The binder covers a surface of a gammaproteobacterial cysteine methyltransferase formed by a helix near the N-terminus and a loop rich in small and polar residues, with an arginine from another helix at its edge. All structures and outcomes here come from computational prediction, and real binding may differ.

Target sequence (possibly one domain of the protein): MALSLDLKRSIWQVVASIPVGRVATYGQIASMAGQPGRARWVGRLLSELPQATTLPWHRVVNASGQITNPHALIQIQRLALEGIKVNNARLSLKQHQWQP

Starting sequence of the 93-residue minibinder: MKELFRKIIKEIWDKAKNPAEAQVNFALLVDPIAGEFEKTKSKKRKKELIKQWEDLVEALEELIEKGLLKDPKTAKMMHRDAKRVLRELRENQ

Predicted complex (target, then binder):
Amino acid sequence: MALSLDLKRSIWQVVASIPVGRVATYGQIASMAGQPGRARWVGRLLSELPQATTLPWHRVVNASGQITNPHALIQIQRLALEGIKVNNARLSLKQHQWQP
Amino acid sequence: MKELFRKIIKEIWDKAKNPAEAQVNFALLVDPIAGEFEKTKSKKRKKELIKQWEDLVEALEELIEKGLLKDPKTAKMMHRDAKRVLRELRENQ
Repeated sequence: MALSLDLKRSIWQVVASIPVGRVATYGQIASMAGQPGRARWVGRLLSELPQATTLPWHRVVNASGQITNPHALIQIQRLALEGIKVNNARLSLKQHQWQP
Repeated sequence: MKELFRKIIKEIWDKAKNPAEAQVNFALLVDPIAGEFEKTKSKKRKKELIKQWEDLVEALEELIEKGLLKDPKTAKMMHRDAKRVLRELRENQ
């Protein structure tokens, strides 16, 4: 539906805007896309992306900085290439959260 | 398929109001190819999809080399990512 596509594009534009070396939480993305409180919905939309997407899904983490998706090892690898240190599947939001 | 990709990619960059918009619209162009690759069990179809991805990478590369995209920094980043994806597709066929 046209509404669903427009909303998806808004979410993707926020995700695409996350700078290299920074992360955003699902809730932050939802709020910035005009959908505050919709963090779980953002997570569902990200899970619909193919593994080989060119969108920087790896820069998205939960509210505690925890990496919980099924492809955590790939995500950790990509974050490490960007200089983001992940310990025990958790990173520091204080150090790495995108503050636009 | 390369000529078609070249025209579409050029239009994406021409119409983009900012780098994120180009990146999103490029992803919307290419993600269906990757999605079908992930879902199909046909070795023949996987090879066809890899060839489509190769054409896409070459089209983007030509546009960058000829200076035809107005945001070359974003285009180069997407080219690097598309080449990474191509490697991944080849490794998983």

The target helix presents Arg9, Trp12, Gln13 and Ala16, and the loop runs from Leu49 to Leu55. In the starting model, binder helix 2 lies across both, while binder helix 4 meets the loop and approaches target Arg78. Each candidate is compared with the parent sequence, the best design up to that point, and all substitutions are in the binder.

The candidate carrying p.Asp31Tyr and p.Glu38Ser is expected to be a much weaker binder, and it cannot be placed reliably on the target. In the parent sequence, Asp31 lies against target Pro50 and Thr53 and hydrogen bonds to the latter, while Glu38 rests on Pro50 and Gln51 and bonds to the backbone of Gln51 and Ala52. A bulky tyrosine and a short serine probably cannot reproduce this grip from helix 2, although their effects cannot be separated.

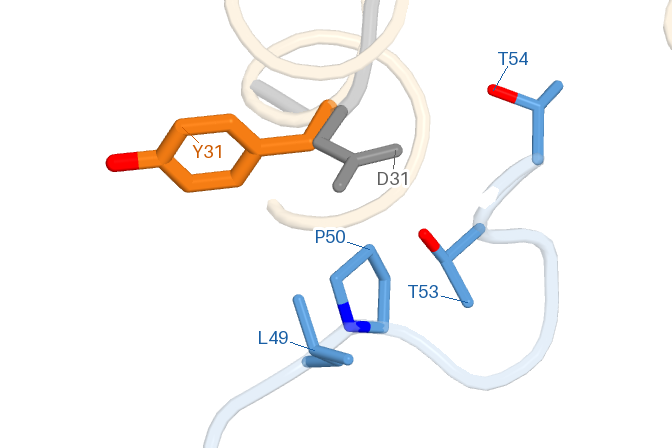
Substitution p.Asp31Tyr, superposed on the earlier design's pose, near target Leu49, Pro50, Thr53 and Thr54, with the old side chain gray, the new one orange and target residues blue. Here and below, any dashes link polar atoms that lie close in one sampled model; only those that persist from model to model count as bonds in the text.

The substitution p.Glu88Gln is predicted to be tolerated, with no clear change. This helix 4 glutamate only grazes target Arg78, and the glutamine only grazes Ala52, so the lost charge appears to matter little in this setting. The parent sequence is retained.

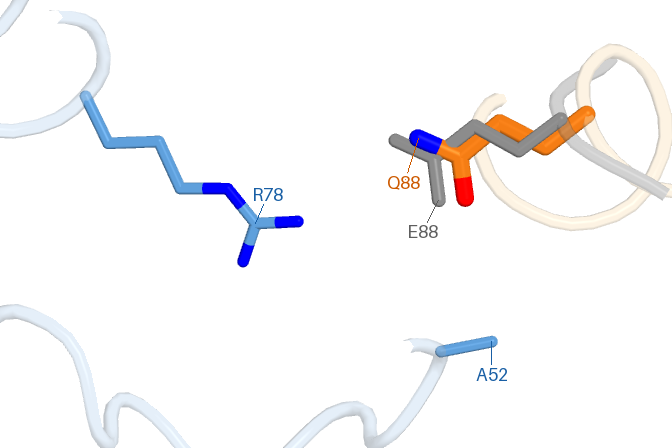
Substitution p.Glu88Gln beside target Ala52 and Arg78.

Together, p.Ala34His and p.Val85Met give a large predicted loss. Ala34 in helix 2 sits against target Pro50, and Val85 in helix 4 against Ala52, whereas the candidate has no dependable binding mode. Both replacements are larger, and either could hold the helices away from the loop.

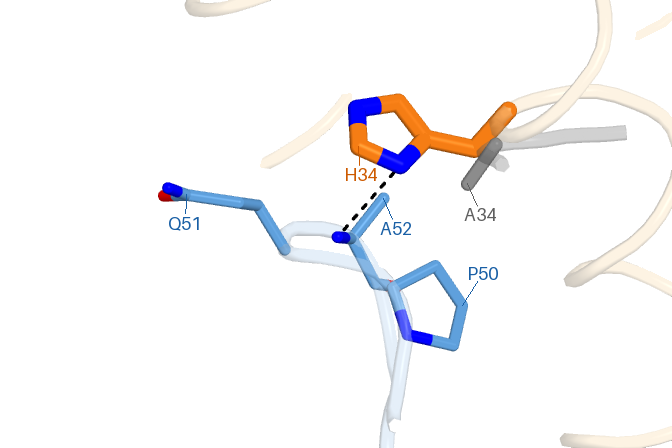
Substitution p.Ala34His near target Pro50, Gln51 and Ala52.

With p.Val24Tyr, predicted binding is weaker. Val24 in helix 2 fits against target Trp12 and Gln13, but with tyrosine the binder's placement is uncertain. Although a ring beside a tryptophan might seem attractive, the space between the two helices probably suits a compact nonpolar side chain better.

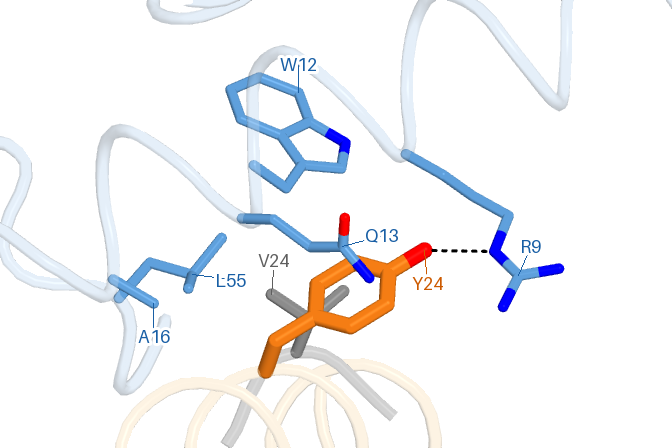
Substitution p.Val24Tyr among target Arg9, Trp12, Gln13, Ala16 and Leu55.

The p.Glu21Arg candidate is a poorer predicted binder and lacks a well-defined complex. Glu21 in helix 2 makes only marginal contact with target Gln13, so lost packing explains little. Reversing the charge near target Arg9 may introduce repulsion.

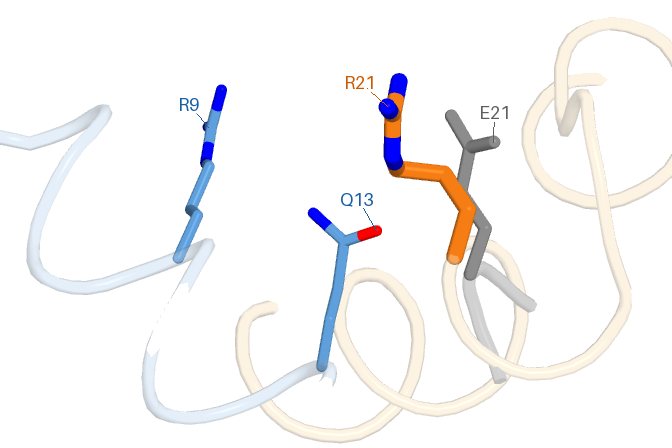
Substitution p.Glu21Arg near target Arg9 and Gln13.

A large predicted gain follows p.Trp53Met. Neither residue at this position in binder helix 3 makes a lasting contact with the target. New contacts appear instead on helix 4, where Asp81 settles against target Thr54 and Arg84 hydrogen bonds to the backbone of target Thr53. The smaller, more flexible methionine may let the binder's helices adjust to the loop. This candidate becomes the parent sequence.

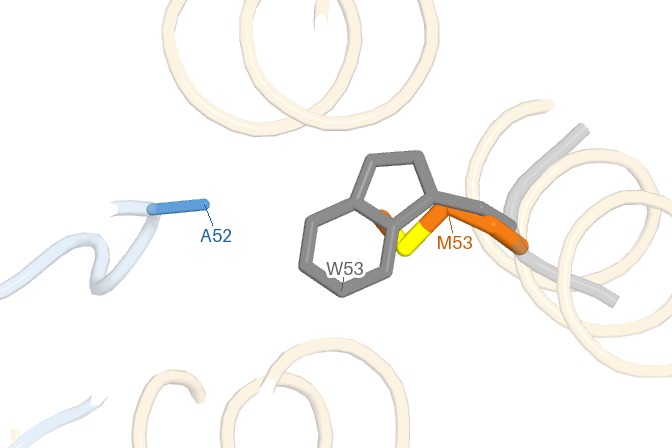
Substitution p.Trp53Met, with target Ala52.

The pair p.Ala34Pro and p.Glu38Asp is predicted to be severely damaging, and no reliable complex emerges. Proline at the position facing target Pro50 is likely to distort helix 2. Aspartate keeps the charge of Glu38 but is one methylene shorter, and may fail to reach the backbone of target Gln51 and Ala52. Either change could account for the result.

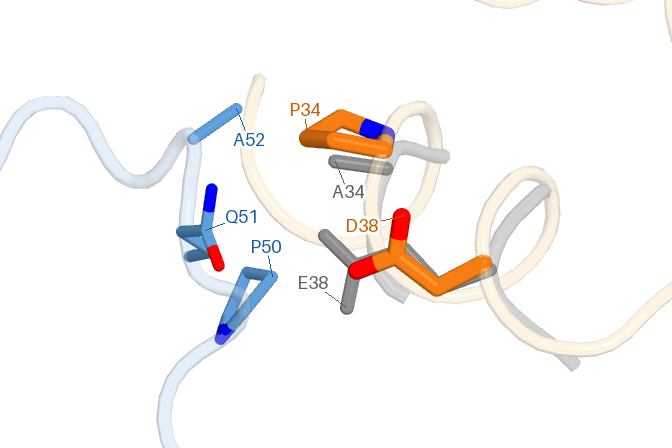
Substitutions p.Glu38Asp and p.Ala34Pro beside target Pro50, Gln51 and Ala52.

Predicted binding is much weaker with p.Leu28Met and p.Glu38Tyr. Leu28 in helix 2, which lay against target Arg9 in the starting design, now only brushes it, and methionine brushes Arg9 and Leu55. Tyr38 keeps none of the glutamate's packing or backbone bonds. Binder Val30 gains contact with target Thr54, but Ala34 leaves Pro50. Release of this end of the loop is the likelier cause, though neither substitution is isolated.

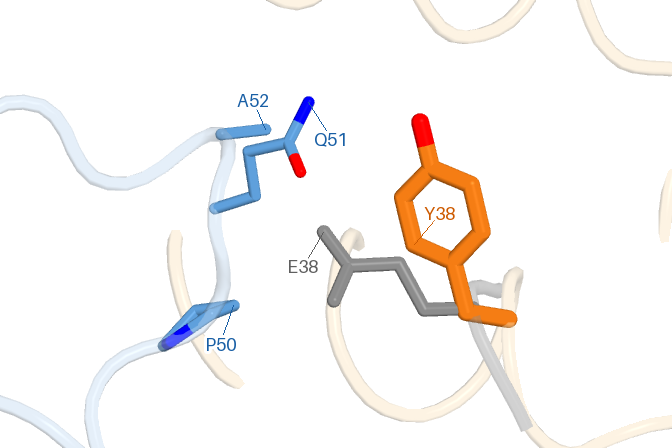
Substitution p.Glu38Tyr near target Pro50, Gln51 and Ala52.

Introducing p.Arg84Lys produces a large predicted loss and leaves the binding mode unresolved. Arg84 bonds to the backbone of target Thr53 despite lying near the like-charged target Arg78. Lysine retains the charge but lacks the reach and the multiple hydrogen bond donors of the guanidinium group, so positive charge alone appears insufficient.

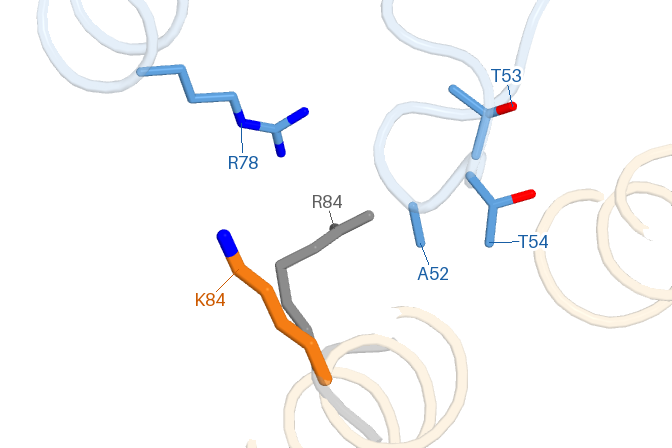
Substitution p.Arg84Lys near target Ala52, Thr53, Thr54 and Arg78.

At the same position, p.Arg84Asn is expected to be a far weaker binder. Asparagine removes the like-charge pairing with target Arg78, but it loses the Thr53 backbone bond and finds no stable contact of its own. Taken with the lysine result, this suggests that arginine's length and bonding geometry outweigh any repulsion.

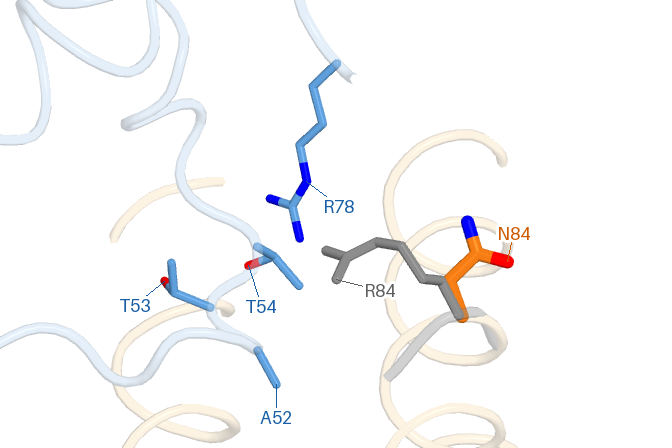
Substitution p.Arg84Asn near target Ala52, Thr53, Thr54 and Arg78.

On its own, p.Ala34Phe is predicted to be highly damaging. The alanine methyl group rests on target Pro50, whereas the phenylalanine candidate has no convincing placement. Helix 2 probably passes too close to the loop to admit a ring, which is consistent with the earlier candidate containing histidine here.

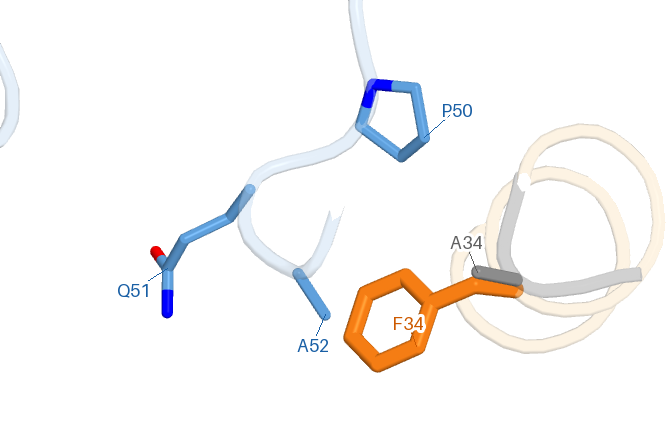
Substitution p.Ala34Phe beside target Pro50, Gln51 and Ala52.

For p.Val85Ile, the outcome is a predicted loss. Isoleucine lies against target Ala52 just as valine does, and binder Phe26 gains contact with target Thr54, so the contacts do not explain the decline. The extra carbon may disturb a close fit.

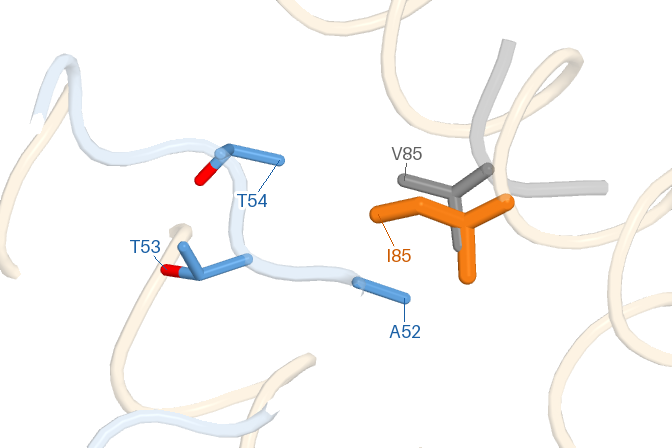
Substitution p.Val85Ile near target Ala52, Thr53 and Thr54.

The substitution p.Ile8Lys is predicted to be strongly advantageous. Position 8 lies in binder helix 1, and neither side chain engages the target consistently. The one new contact is between binder Val30 and target Thr54. The effect is presumably indirect, perhaps through altered helix packing or a side chain better suited to solvent. Lys8 joins Met53 in the parent sequence.

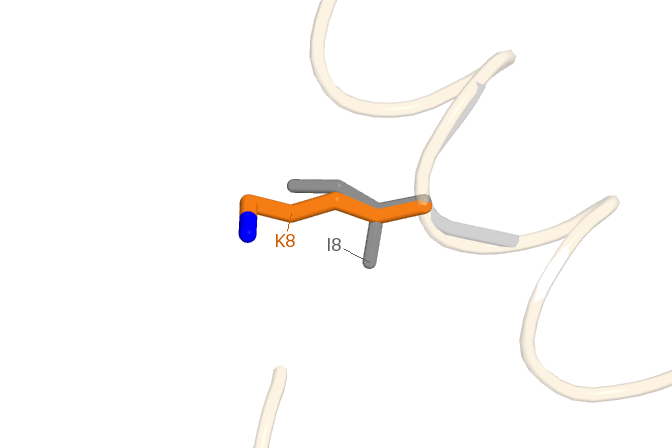
Substitution p.Ile8Lys, with no target residue near enough to be drawn.

Combining p.Leu28Phe with p.Glu38Ile yields a much poorer predicted binder. Phe28 packs against target Trp12, where leucine only skims Arg9. Ile38, however, loses hold of the loop, and its nonpolar side chain cannot bond to the backbone of target Gln51 or Ala52. The new aromatic contact either fails to compensate or carries a cost of its own.

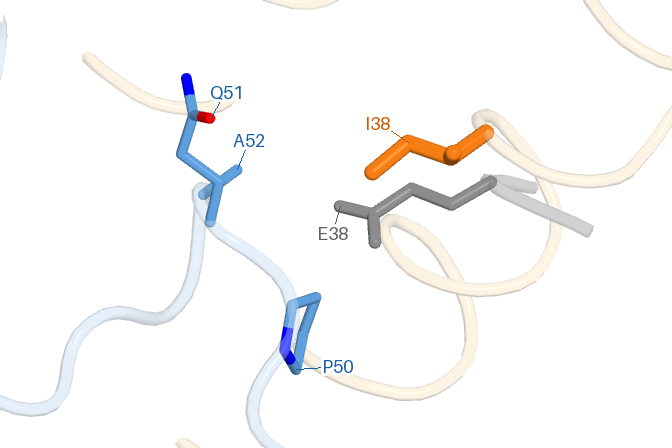
Substitution p.Glu38Ile near target Pro50, Gln51 and Ala52.

With p.Met78Lys and p.Glu88Gln, predicted binding is stronger. Binder Met78 in helix 4 contacted target Thr54 at the start but no longer does so steadily, and lysine forms a hydrogen bond to that residue's backbone. Position 88 exchanges a salt bridge to target Arg78, present in this parent sequence, for a hydrogen bond to Gln51. The earlier neutral result for p.Glu88Gln hints that the lysine matters, but the background differs, so the gain belongs to the pair. Both are carried forward.

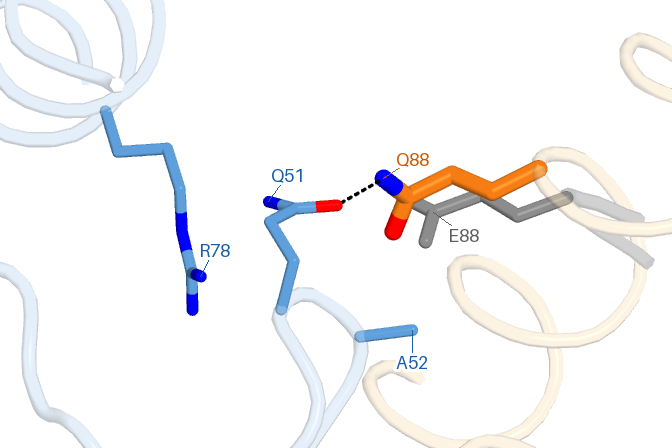
Substitution p.Glu88Gln near target Gln51, Ala52 and Arg78.

The candidate with p.Glu38Ile and p.Lys78Leu shows a large predicted loss. Ile38 makes only glancing contact with target Pro50, as does binder Leu78 with Thr54. Both substitutions replace a side chain that bonds to the loop backbone with a hydrocarbon, which suggests that nonpolar contact is a poor substitute for these bonds, without showing which loss costs more.

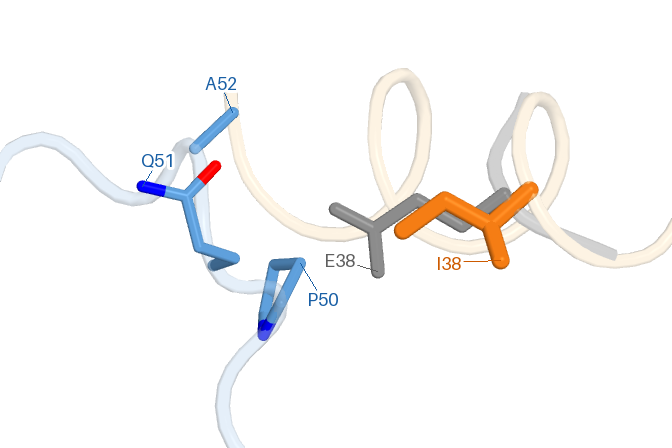
Substitution p.Glu38Ile beside target Pro50, Gln51 and Ala52.

Jointly, p.Asp31Asn and p.Gly35Asp are predicted to be tolerated, leaving the design about level. Asn31 keeps the contact with target Pro50 and the hydrogen bond to Thr53, though it packs less on the threonine. Asp35, also in helix 2, rests on Pro50, which glycine scarcely reaches. Meanwhile, the bonds from Glu38 to the target Ala52 backbone and from Gln88 to target Gln51 disappear. Gains and losses may cancel, and the parent sequence stands.

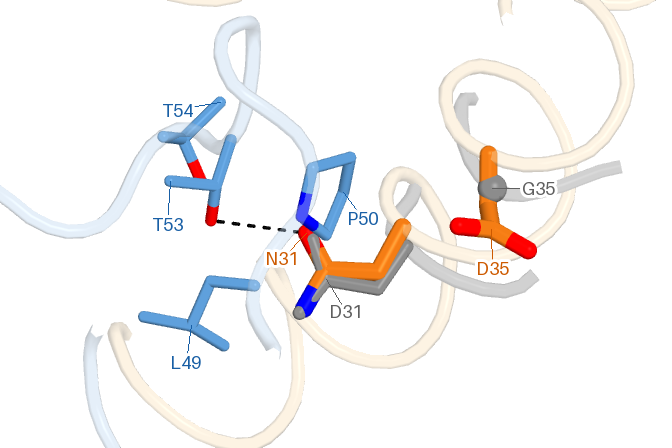
Substitutions p.Asp31Asn and p.Gly35Asp near target Leu49, Pro50, Thr53 and Thr54.

Substituting p.Gln23Ile and p.Phe26Gln is expected to give a far weaker binder, whose position on the target is uncertain. In the parent sequence, these helix 2 residues lie against target Ala16 and Thr54, respectively. The branched isoleucine may fit poorly, and removing the phenylalanine ring may weaken packing on the loop or within the binder; the two effects are not distinguished.

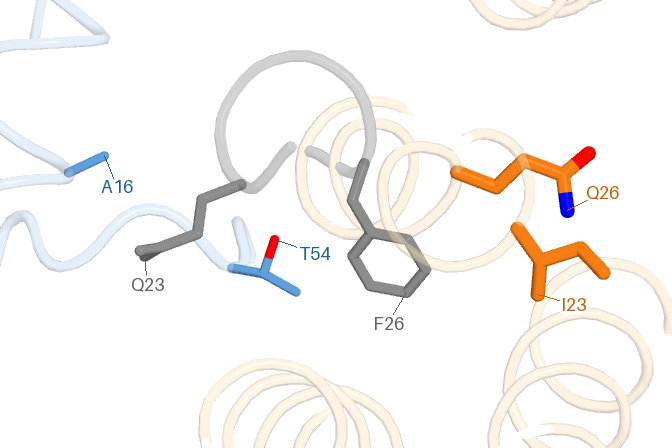
Substitutions p.Gln23Ile and p.Phe26Gln, superposed on the earlier design's pose, near target Ala16 and Thr54.

The combination of p.Leu28Phe and p.Lys78Phe is predicted to be very damaging. Phe28 packs against target Arg9 and Trp12, binder Ala20 meets target Ala16, and Gln23 bonds to the target Thr54 backbone. However, binder Phe78 loses the lysine's bond to that backbone and makes no persistent contact, and Gln88 releases target Gln51. A loosened helix 4 is a plausible cause, but both candidates containing Phe28 fare badly, so that residue may also contribute.

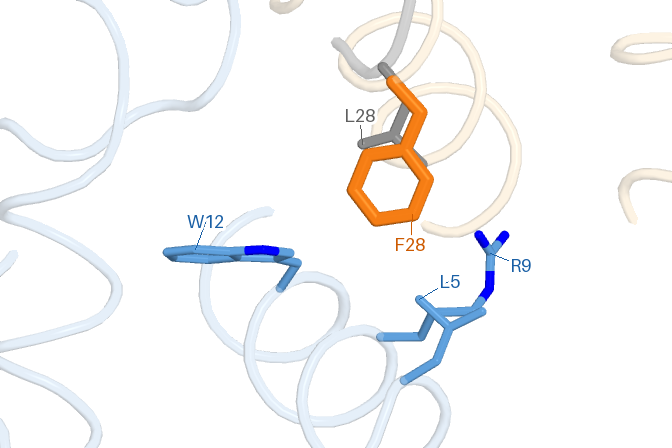
Substitution p.Leu28Phe near target Leu5, Arg9 and Trp12.

The best design overall carries p.Ile8Lys, p.Trp53Met, p.Met78Lys and p.Glu88Gln. It is a much better predicted binder than the starting design, and its interface is modelled with confidence.

Final sequence: MKELFRKKIKEIWDKAKNPAEAQVNFALLVDPIAGEFEKTKSKKRKKELIKQMEDLVEALEELIEKGLLKDPKTAKMKHRDAKRVLRQLRENQ

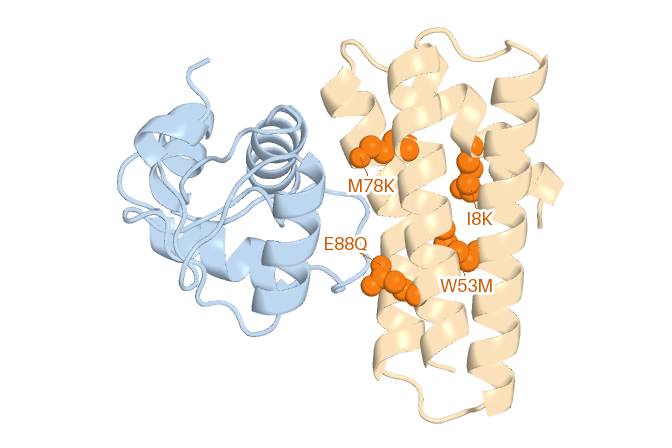
The whole final complex, with the target pale blue, the binder pale orange and the side chains that differ from the start as orange spheres.

The predictions favor a binder that holds the target loop between two helices, using polar side chains that bond largely to its backbone. From helix 2, Glu38 reaches the backbone of target Gln51 and Ala52, and every candidate replacing it fares much worse, though always with a second substitution. Position 31 suits a short hydrogen bonding partner for target Thr53, either aspartate or, alongside Asp35, asparagine. From helix 4, the favored residues are arginine specifically at 84 for the target Thr53 backbone, and the pair Lys78 and Gln88 for the target Thr54 backbone and Gln51.

Close packing favors compact side chains: Ala34 on target Pro50, Val85 on Ala52, and Val24 on Trp12 and Gln13. Binder Phe26, Val30 and Asp81 surround target Thr54, and Ala27 meets Leu55, while Ala20, Gln23 and Asn25 engage the target helix at Gln13, Ala16 and Arg9, respectively. The predictions disfavor added bulk at binder positions 24, 34 and 85, arginine at 21, and nonpolar replacements for the residues that bond to the loop backbone. They also reward attention beyond the interface, since the largest predicted gains come from Met53 and Lys8, neither of which makes steady contact with the target.